Side-chain substitutions in a nanobody against a DUF4258 domain-containing protein

The starting design is a 123-residue nanobody that sits against its target, a DUF4258 domain-containing protein, mainly through CDR2 and CDR3. All structures and binding outcomes described here come from computation rather than experiment. Residues are numbered sequentially along each chain, not by an antibody scheme.

Target sequence: MCKKFFARMFGGKKNPDSLRYRREMANTIAGHSIRYVTEKRNGVDEVIGRGGSVDIRNGEFIVFASSEVLFRCNVDELRAWELLSRDGVVLTAPDKESGGAERTIIVYYVYYR

Starting binder sequence: EVQLVESGGRLVRTGGSLRLSCAASGFTSSLKIMGWFRQAPGKEREVVAAINLGIDIATHASFVKGRFTISRDNAKNTVYLQMNSLKPEDTAVYYCAAAPGNLGMRASDYDYWGQGTQVTVSS

In silico complex, binder last:
């Protein structure tokens, strides 16, 4: 299968803090199945959930794993940074599951290739 | 107005290790991402690793996973590339790059570049 659909979603140099960029990244990430989720704690990446999925509902970006909502934020406040390995994404936002505290997690996708 | 200076490139044997350094100077407070690229003769420049300076998260290209590690010092003006288990195919000029933006997958995402440091891995 030919993977020619990589497009620069953001032509040239883009503002990754813009609302358009945040929404486009959120929509690209939503719907993925989760292999596992990690969080850096004391300099060490710890697995905090396995399985589940990423979704958008009512303007909220939701990471559901290990039968729980692990991370939930306003889509407009999500900052996402795709891993160079392309098998996951770094997410930073005020997390409603943590009382609005800034939180950073890494979601690794189910790998189907 | 950011200057990047790489150092540490040299000849090493297959299986060897090497650490590259990149010192940044100038308006470094505006930088959000730094990365390492490499270019072998006749090939396109390719991303090796990147680090997001704001959240201190590193990511690496699949072809170096487990062998190379990007890191930075506490002062945030120097990044490193620790290279282990070196192979002849790692032979290239290695470039340090930096940008005020958060994108980092392609060379065009980076504004500032060093002059490069040669790494040669012999059989």
């Amino acid at each position: 299968m030919c993977k020619k659909f990589f497009a620069r979603m953001f032509g040239g140099k883009k503002n990754p803090d813009s609302l358009r960029y945040r929404r486009e990244m959120a929509n690209t990430i939503a719907g993925h199945s989760i292999r596992y989720v990690t969080e850096k704690r004391n300099g060490v990446d710890e697995v905090i959930g396995r399985g589940g999925s990423v979704d958008i509902r009512n303007g909220e970006f939701i990471v559901f794993a290990s039968s729980e909502v692990l991370f939930r934020c306003n889509v407009d406040e999500l900052r996402a940074w795709e891993l160079l390995s392309r098998d996951g994404v770094v997410l930073t936002a005020p997390d409603k599951e943590s009382g609005g505290a800034e939180r950073t997690i890494i979601v690794y996708y189910v790998y189907y290739r | 107005e950011v200057q990047l200076v790489e150092s540490g490139g040299r000849l090493v044997r297959t299986g060897g290790s090497l650490r590259l350094s990149c010192a940044a100077s100038g308006f470094t407070s505006s930088l959000k991402i730094m990365g390492w690229f490499r270019q072998a003769p006749g090939k396109e420049r390719e991303v090796v690793a990147a680090i997001n300076l704001g959240i201190d998260i590193a990511t690496h290209a699949s072809f170096v996973k487990g062998r190379f590690t990007i890191s930075r010092d506490n002062a945030k003006n120097t990044v490193y590339l620790q290279m282990n288990s070196l192979k002849p195919e790692d032979t290239a000029v290695y470039y340090c790059a930096a940008a005020p933006g958060n994108l980092g997958m392609r060379a065009s995402d980076y504004d500032y570049w060093g002059q490069g440091t040669q790494v040669t891995v012999s059989s």

Binder residues I33, N52, I57 and T59 gather around W81, a tryptophan on a target strand. The target loop that follows presents L84 to binder V47, T59 and M105. Nearer the target's N-terminus, D17 forms a salt bridge with binder K32, while P16 and Y21 meet binder N102 and L103, respectively. Each variant is compared with its parent, the best design up to that point.

If the binder takes on T59A and N102W, its engagement with the target is predicted to be severely impaired. In the parent, T59 of CDR2 lies against target W81, L83 and L84 and hydrogen-bonds to the L84 backbone, while N102 of CDR3 bonds to W81 through its own backbone. The variant has no reliable bound arrangement. Alanine removes a hydroxyl and tryptophan adds considerable bulk, and either could be responsible.

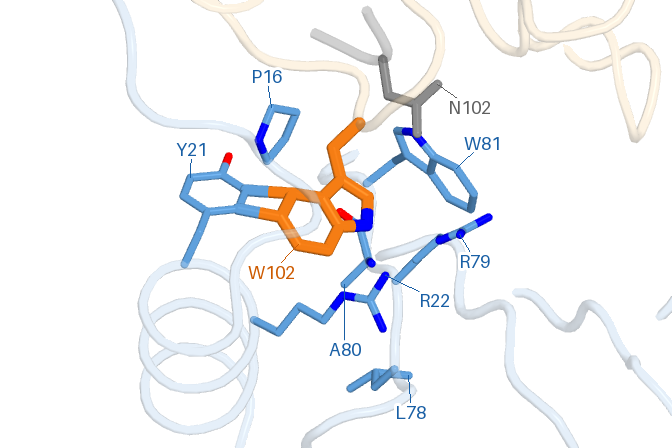
Binder N102W, with the old side chain in gray, the new one in orange and target residues including P16, Y21 and W81 in blue. Here and below, any dashes link polar atoms that lie close in one sampled model; a bond that most other predictions lack is treated as absent in the text.

For the N52Y and T59W variant, the predicted affinity declines sharply. Both original CDR2 residues rest against target W81, and with aromatic rings in their place the binder cannot be positioned with confidence. Crowding around W81 is a plausible cause, although the two effects cannot be separated.

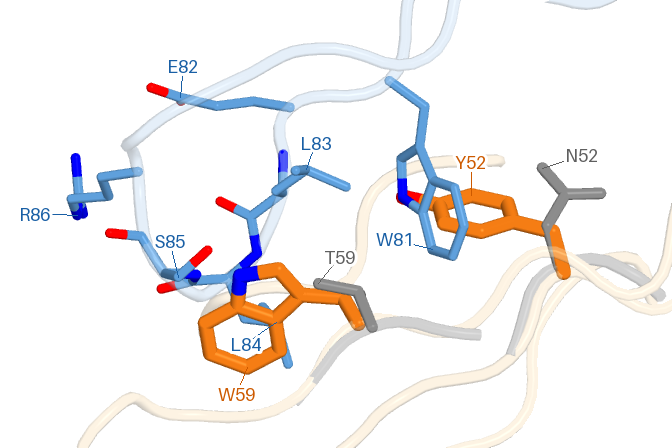
Binder N52Y and T59W laid onto the parent's pose, beside target W81 through R86.

With D56E, the computed affinity of the binder for the target falls steeply. D56 in CDR2 hydrogen-bonds to target K40 through its backbone. Glutamate keeps both that backbone and the negative charge, yet no dependable complex emerges, a result the contact does not explain.

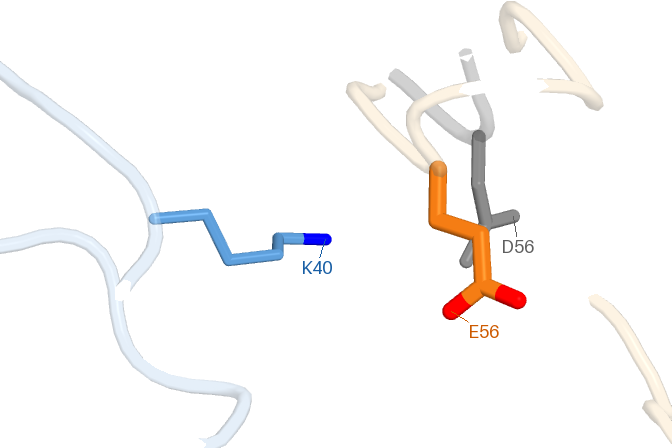
Binder D56E beside target K40.

If the binder acquires I55T, its modelled engagement is greatly weakened. I55 in CDR2 only grazes the target strand residues V90, T92 and T104, but the variant has no convincing placement. A smaller, more polar side chain may cover this patch less well or alter the shape of the loop.

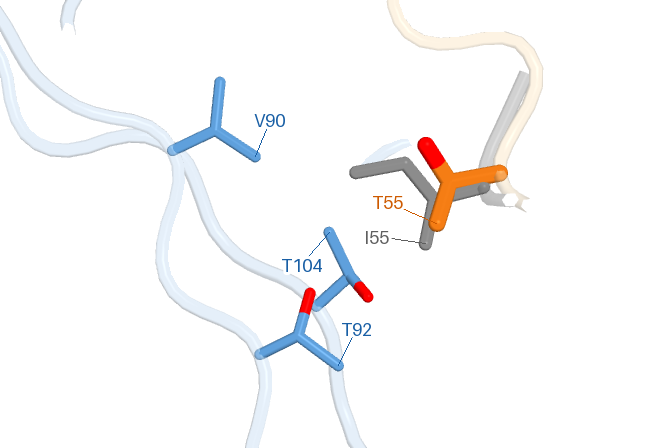
Binder I55T laid onto the parent's pose, near target V90, T92 and T104.

For the T59V and G101F variant, the expected affinity declines markedly, and the pose becomes uncertain. Valine resembles threonine in shape but cannot make its hydrogen bond to the target L84 backbone. That loss may matter, as may placing a ring at CDR3 position 101, where glycine lightly brushes target P16.

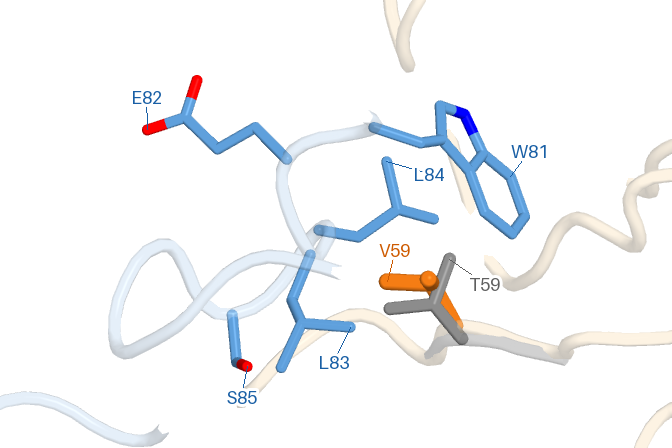
Binder T59V laid onto the parent's pose, beside target W81 through S85.

With D109P, the predicted affinity falls a long way. D109 in CDR3 makes no persistent target contact in the parent, so no lost interaction explains why the variant lacks a clear pose. Proline restricts the backbone and removes an amide hydrogen, which could distort the loop.

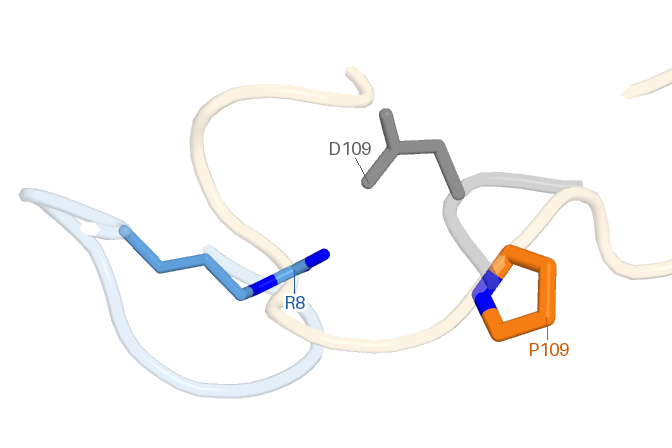
Binder D109P laid onto the parent's pose, with target R8.

If the binder takes on A50F and R106I, its engagement is expected to be badly impaired. In the parent, A50 of CDR2 just reaches target W81 and L84, and R106 of CDR3 has no lasting partner. The variant cannot be placed reliably. Phenylalanine may be too large for the space beside W81, though a contribution from R106I cannot be excluded.

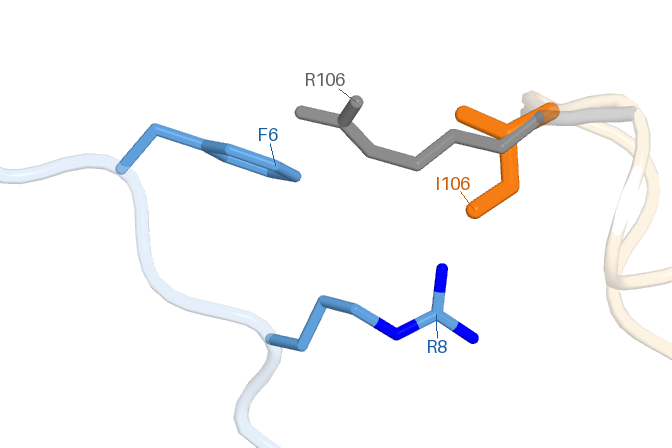
Binder R106I laid onto the parent's pose, with target F6 and R8.

For the N102F variant, the predicted affinity holds roughly steady. The side chain exchanges contact with target P16 for contact with R79, and binder L103 gains packing against target K14. The hydrogen bond to target W81 survives, as a bond made by the binder's backbone can. Position 102 thus accepts a phenyl ring without evident benefit, and the starting design remains the parent.

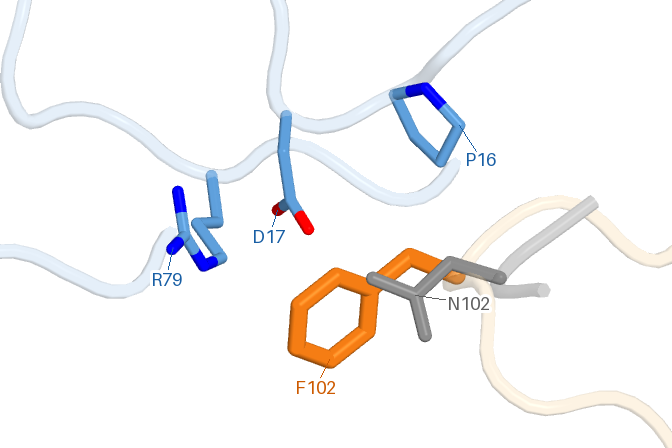
Binder N102F among target P16, D17 and R79.

With T59I and M105D, the computed affinity falls sharply, leaving no trustworthy pose. Isoleucine lacks the hydroxyl that bonds to the target L84 backbone. M105 in CDR3 lies against target E82, L84 and R86, so aspartate would bring a short, charged group near both a leucine and another acid. Either substitution could account for the loss.

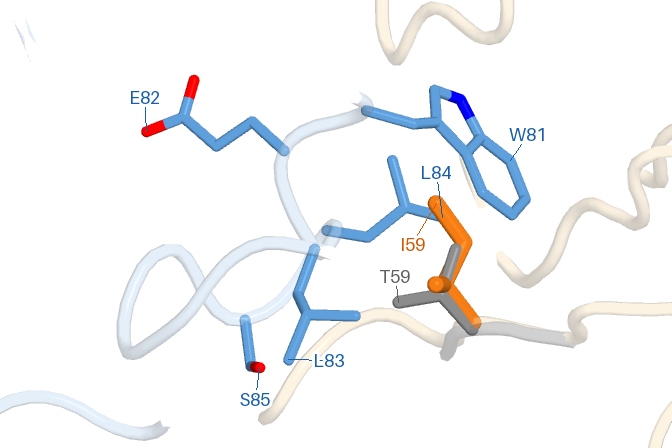
Binder T59I laid onto the parent's pose, beside target W81 through S85.

If the binder takes on G101Y and L103G, its engagement is predicted to be enhanced. Y101 settles against target P16, which glycine scarcely reaches. At position 103, the leucine's contact with target Y21 gives way to a backbone hydrogen bond to W81, while binder N102 loses its own bond to that residue. Aromatic rings pack well against proline, and glycine may let CDR3 turn toward W81, but neither effect is isolated. Both substitutions are carried forward.

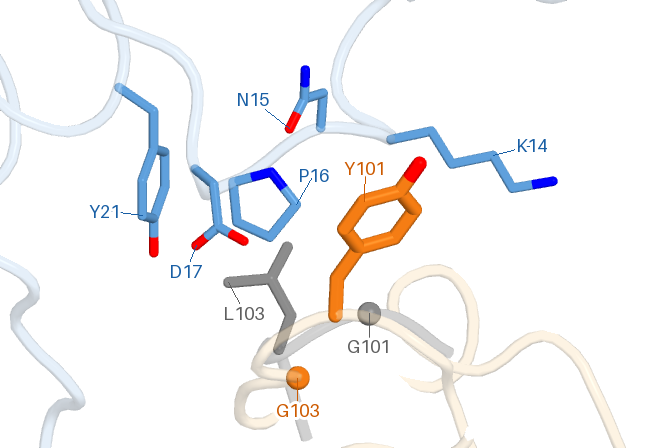
Binder G101Y and L103G with target K14 through D17 and Y21.

For the Y101G and G104A variant, the modelled affinity declines steeply from that of the new parent. Position 101 loses target P16, and position 104 loses its faint contact with target L84. The backbone bond to W81 returns from binder G103 to N102, and the salt bridge between binder K32 and target D17 disappears. Removing the ring, adding a methyl group at 104, or both may rearrange the loop.

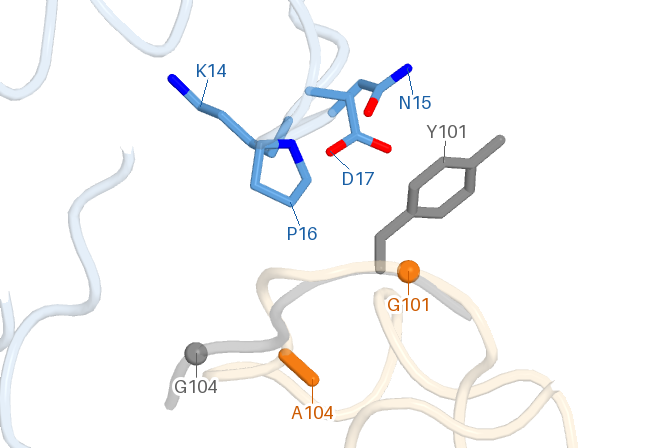
Binder Y101G and G104A with target K14 through D17.

With A99T, the predicted affinity rises. Neither residue at this CDR3 position contacts the target consistently, so the effect appears indirect. Binder N102 now packs against target Y21 and hydrogen-bonds both to it and to the A80 backbone, although binder I57 loses contact with W81. The branched threonine may support a loop shape that presents the asparagine amide to these partners. A99T becomes part of the parent.

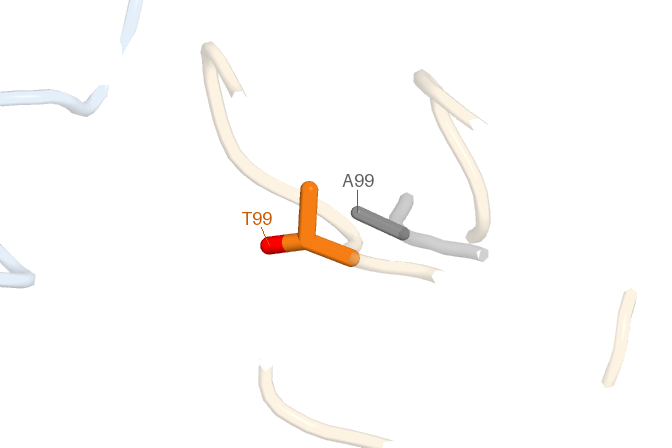
Binder A99T, with no target residue close enough to be drawn.

If the binder acquires K32N and N102E, its engagement is expected to be roughly preserved. K32 in CDR1 contacts target P16 and pairs with D17, whereas asparagine only skims P16. E102 keeps the parent's backbone-to-backbone bond with target K14 and its packing against K14 and Y21. It loses the hydrogen bonds to Y21 and A80 but adds contact with P16 and W81, including a backbone bond to the latter. Gains and losses may cancel, and the parent is retained.

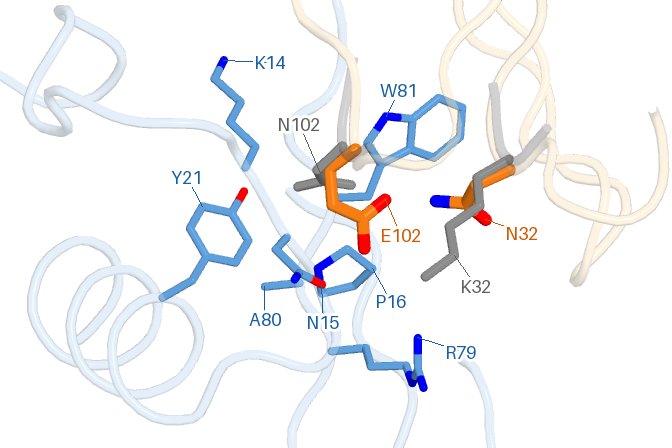
Binder K32N and N102E with target residues including K14, P16, Y21 and W81.

For the G104T and R106K variant, the computed affinity declines greatly. Binder position 104 loses its light contact with target L84. Binder R106 sits near the like-charged target K14, while its lysine replacement grazes target F5. Binder I57 regains W81 and D109 forms a salt bridge with target R8, but N102 loses its packing and hydrogen bond with Y21. That loss may outweigh the gains, though it cannot be assigned to either substitution.

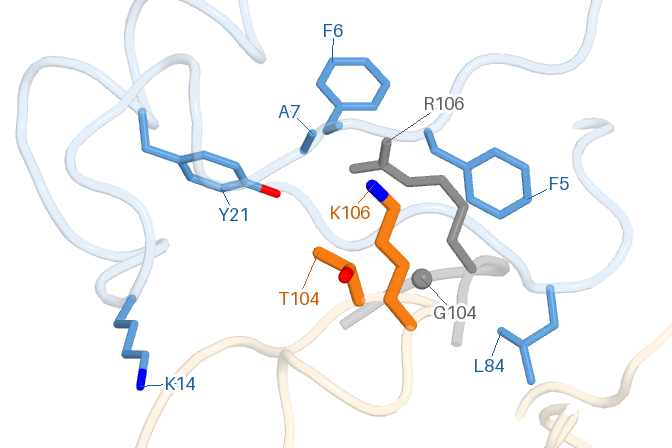
Binder G104T and R106K with target residues including F5, K14, Y21 and L84.

With A50Y, the predicted affinity falls drastically. In this parent the methyl group of A50 already rests against target W81, and the tyrosine variant has no credible pose. Together with the earlier variant containing A50F, this suggests too little room for a ring.

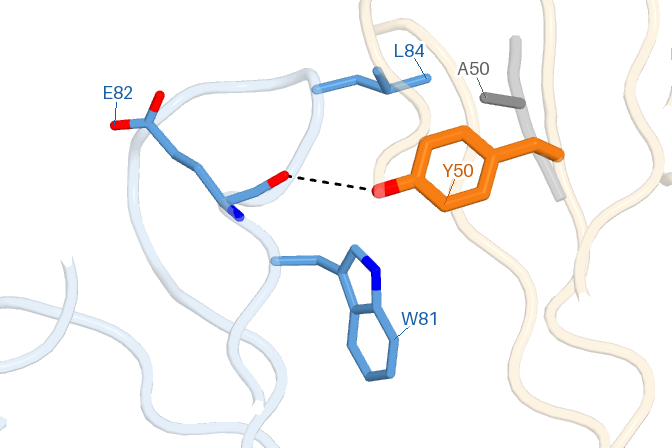
Binder A50Y beside target W81, E82 and L84.

If the binder takes on G104L, its modelled engagement is strongly impaired. Whereas glycine lies at the edge of target L84, leucine meets P16, and the pose shifts. Binder I57 recovers W81, but N102 loses its interactions with target Y21 and the A80 backbone. As the alanine and threonine variants also fare poorly, CDR3 probably needs the small size or backbone freedom of glycine here.

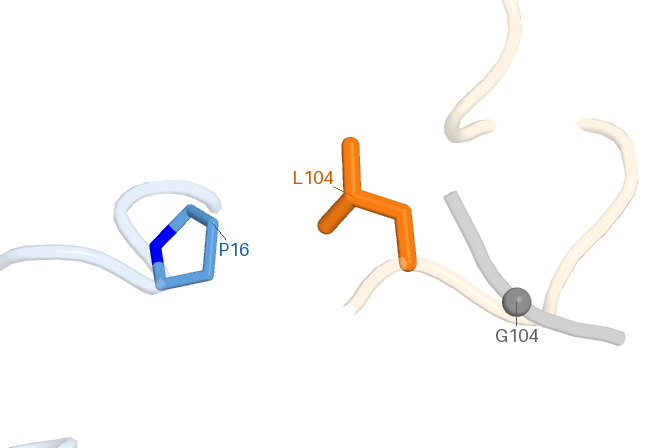
Binder G104L near target P16, with the parent laid onto the new pose.

The best design overall carries A99T, G101Y and L103G, and is predicted to bind far better than the starting design. In its confidently modelled interface, binder Y101 lies against target N15, and binder D109 forms a salt bridge with target K14.

Final binder sequence: EVQLVESGGRLVRTGGSLRLSCAASGFTSSLKIMGWFRQAPGKEREVVAAINLGIDIATHASFVKGRFTISRDNAKNTVYLQMNSLKPEDTAVYYCAATPYNGGMRASDYDYWGQGTQVTVSS

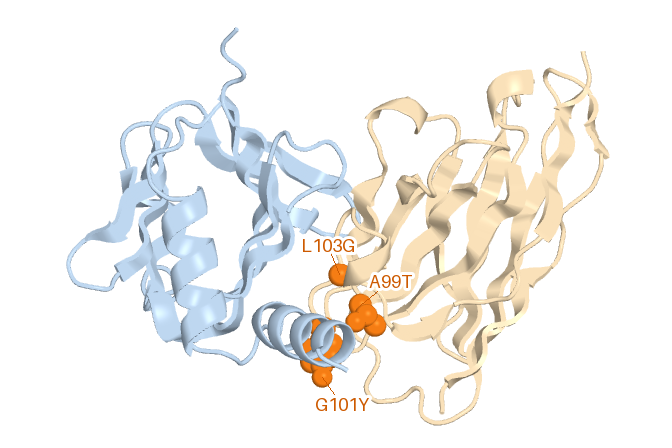
The final complex, with the target in pale blue, the binder in pale orange and the substitutions A99T, G101Y and L103G as orange spheres.

The predictions favor a binder that fits closely around target W81 and L84, using compact residues at A50, N52 and T59 and nonpolar ones at I33, V47 and M105. Threonine at 59 offers both packing and a hydroxyl for the target backbone, although it is never replaced alone. Nearby, binder I55 and I57 supply hydrophobic surface toward the target strands, and aspartate is preferred to glutamate at 56. In CDR3, the favored combination is threonine at 99, tyrosine at 101 facing the target's N15 and P16, and glycines at 103 and 104. Position 102 is more tolerant, with asparagine able to bond to target Y21 and A80, and the K32 salt bridge can be spared, at least alongside N102E. The predictions argue against aromatic bulk in CDR2 beside W81, threonine at 55, a side chain at 104 and proline at 109.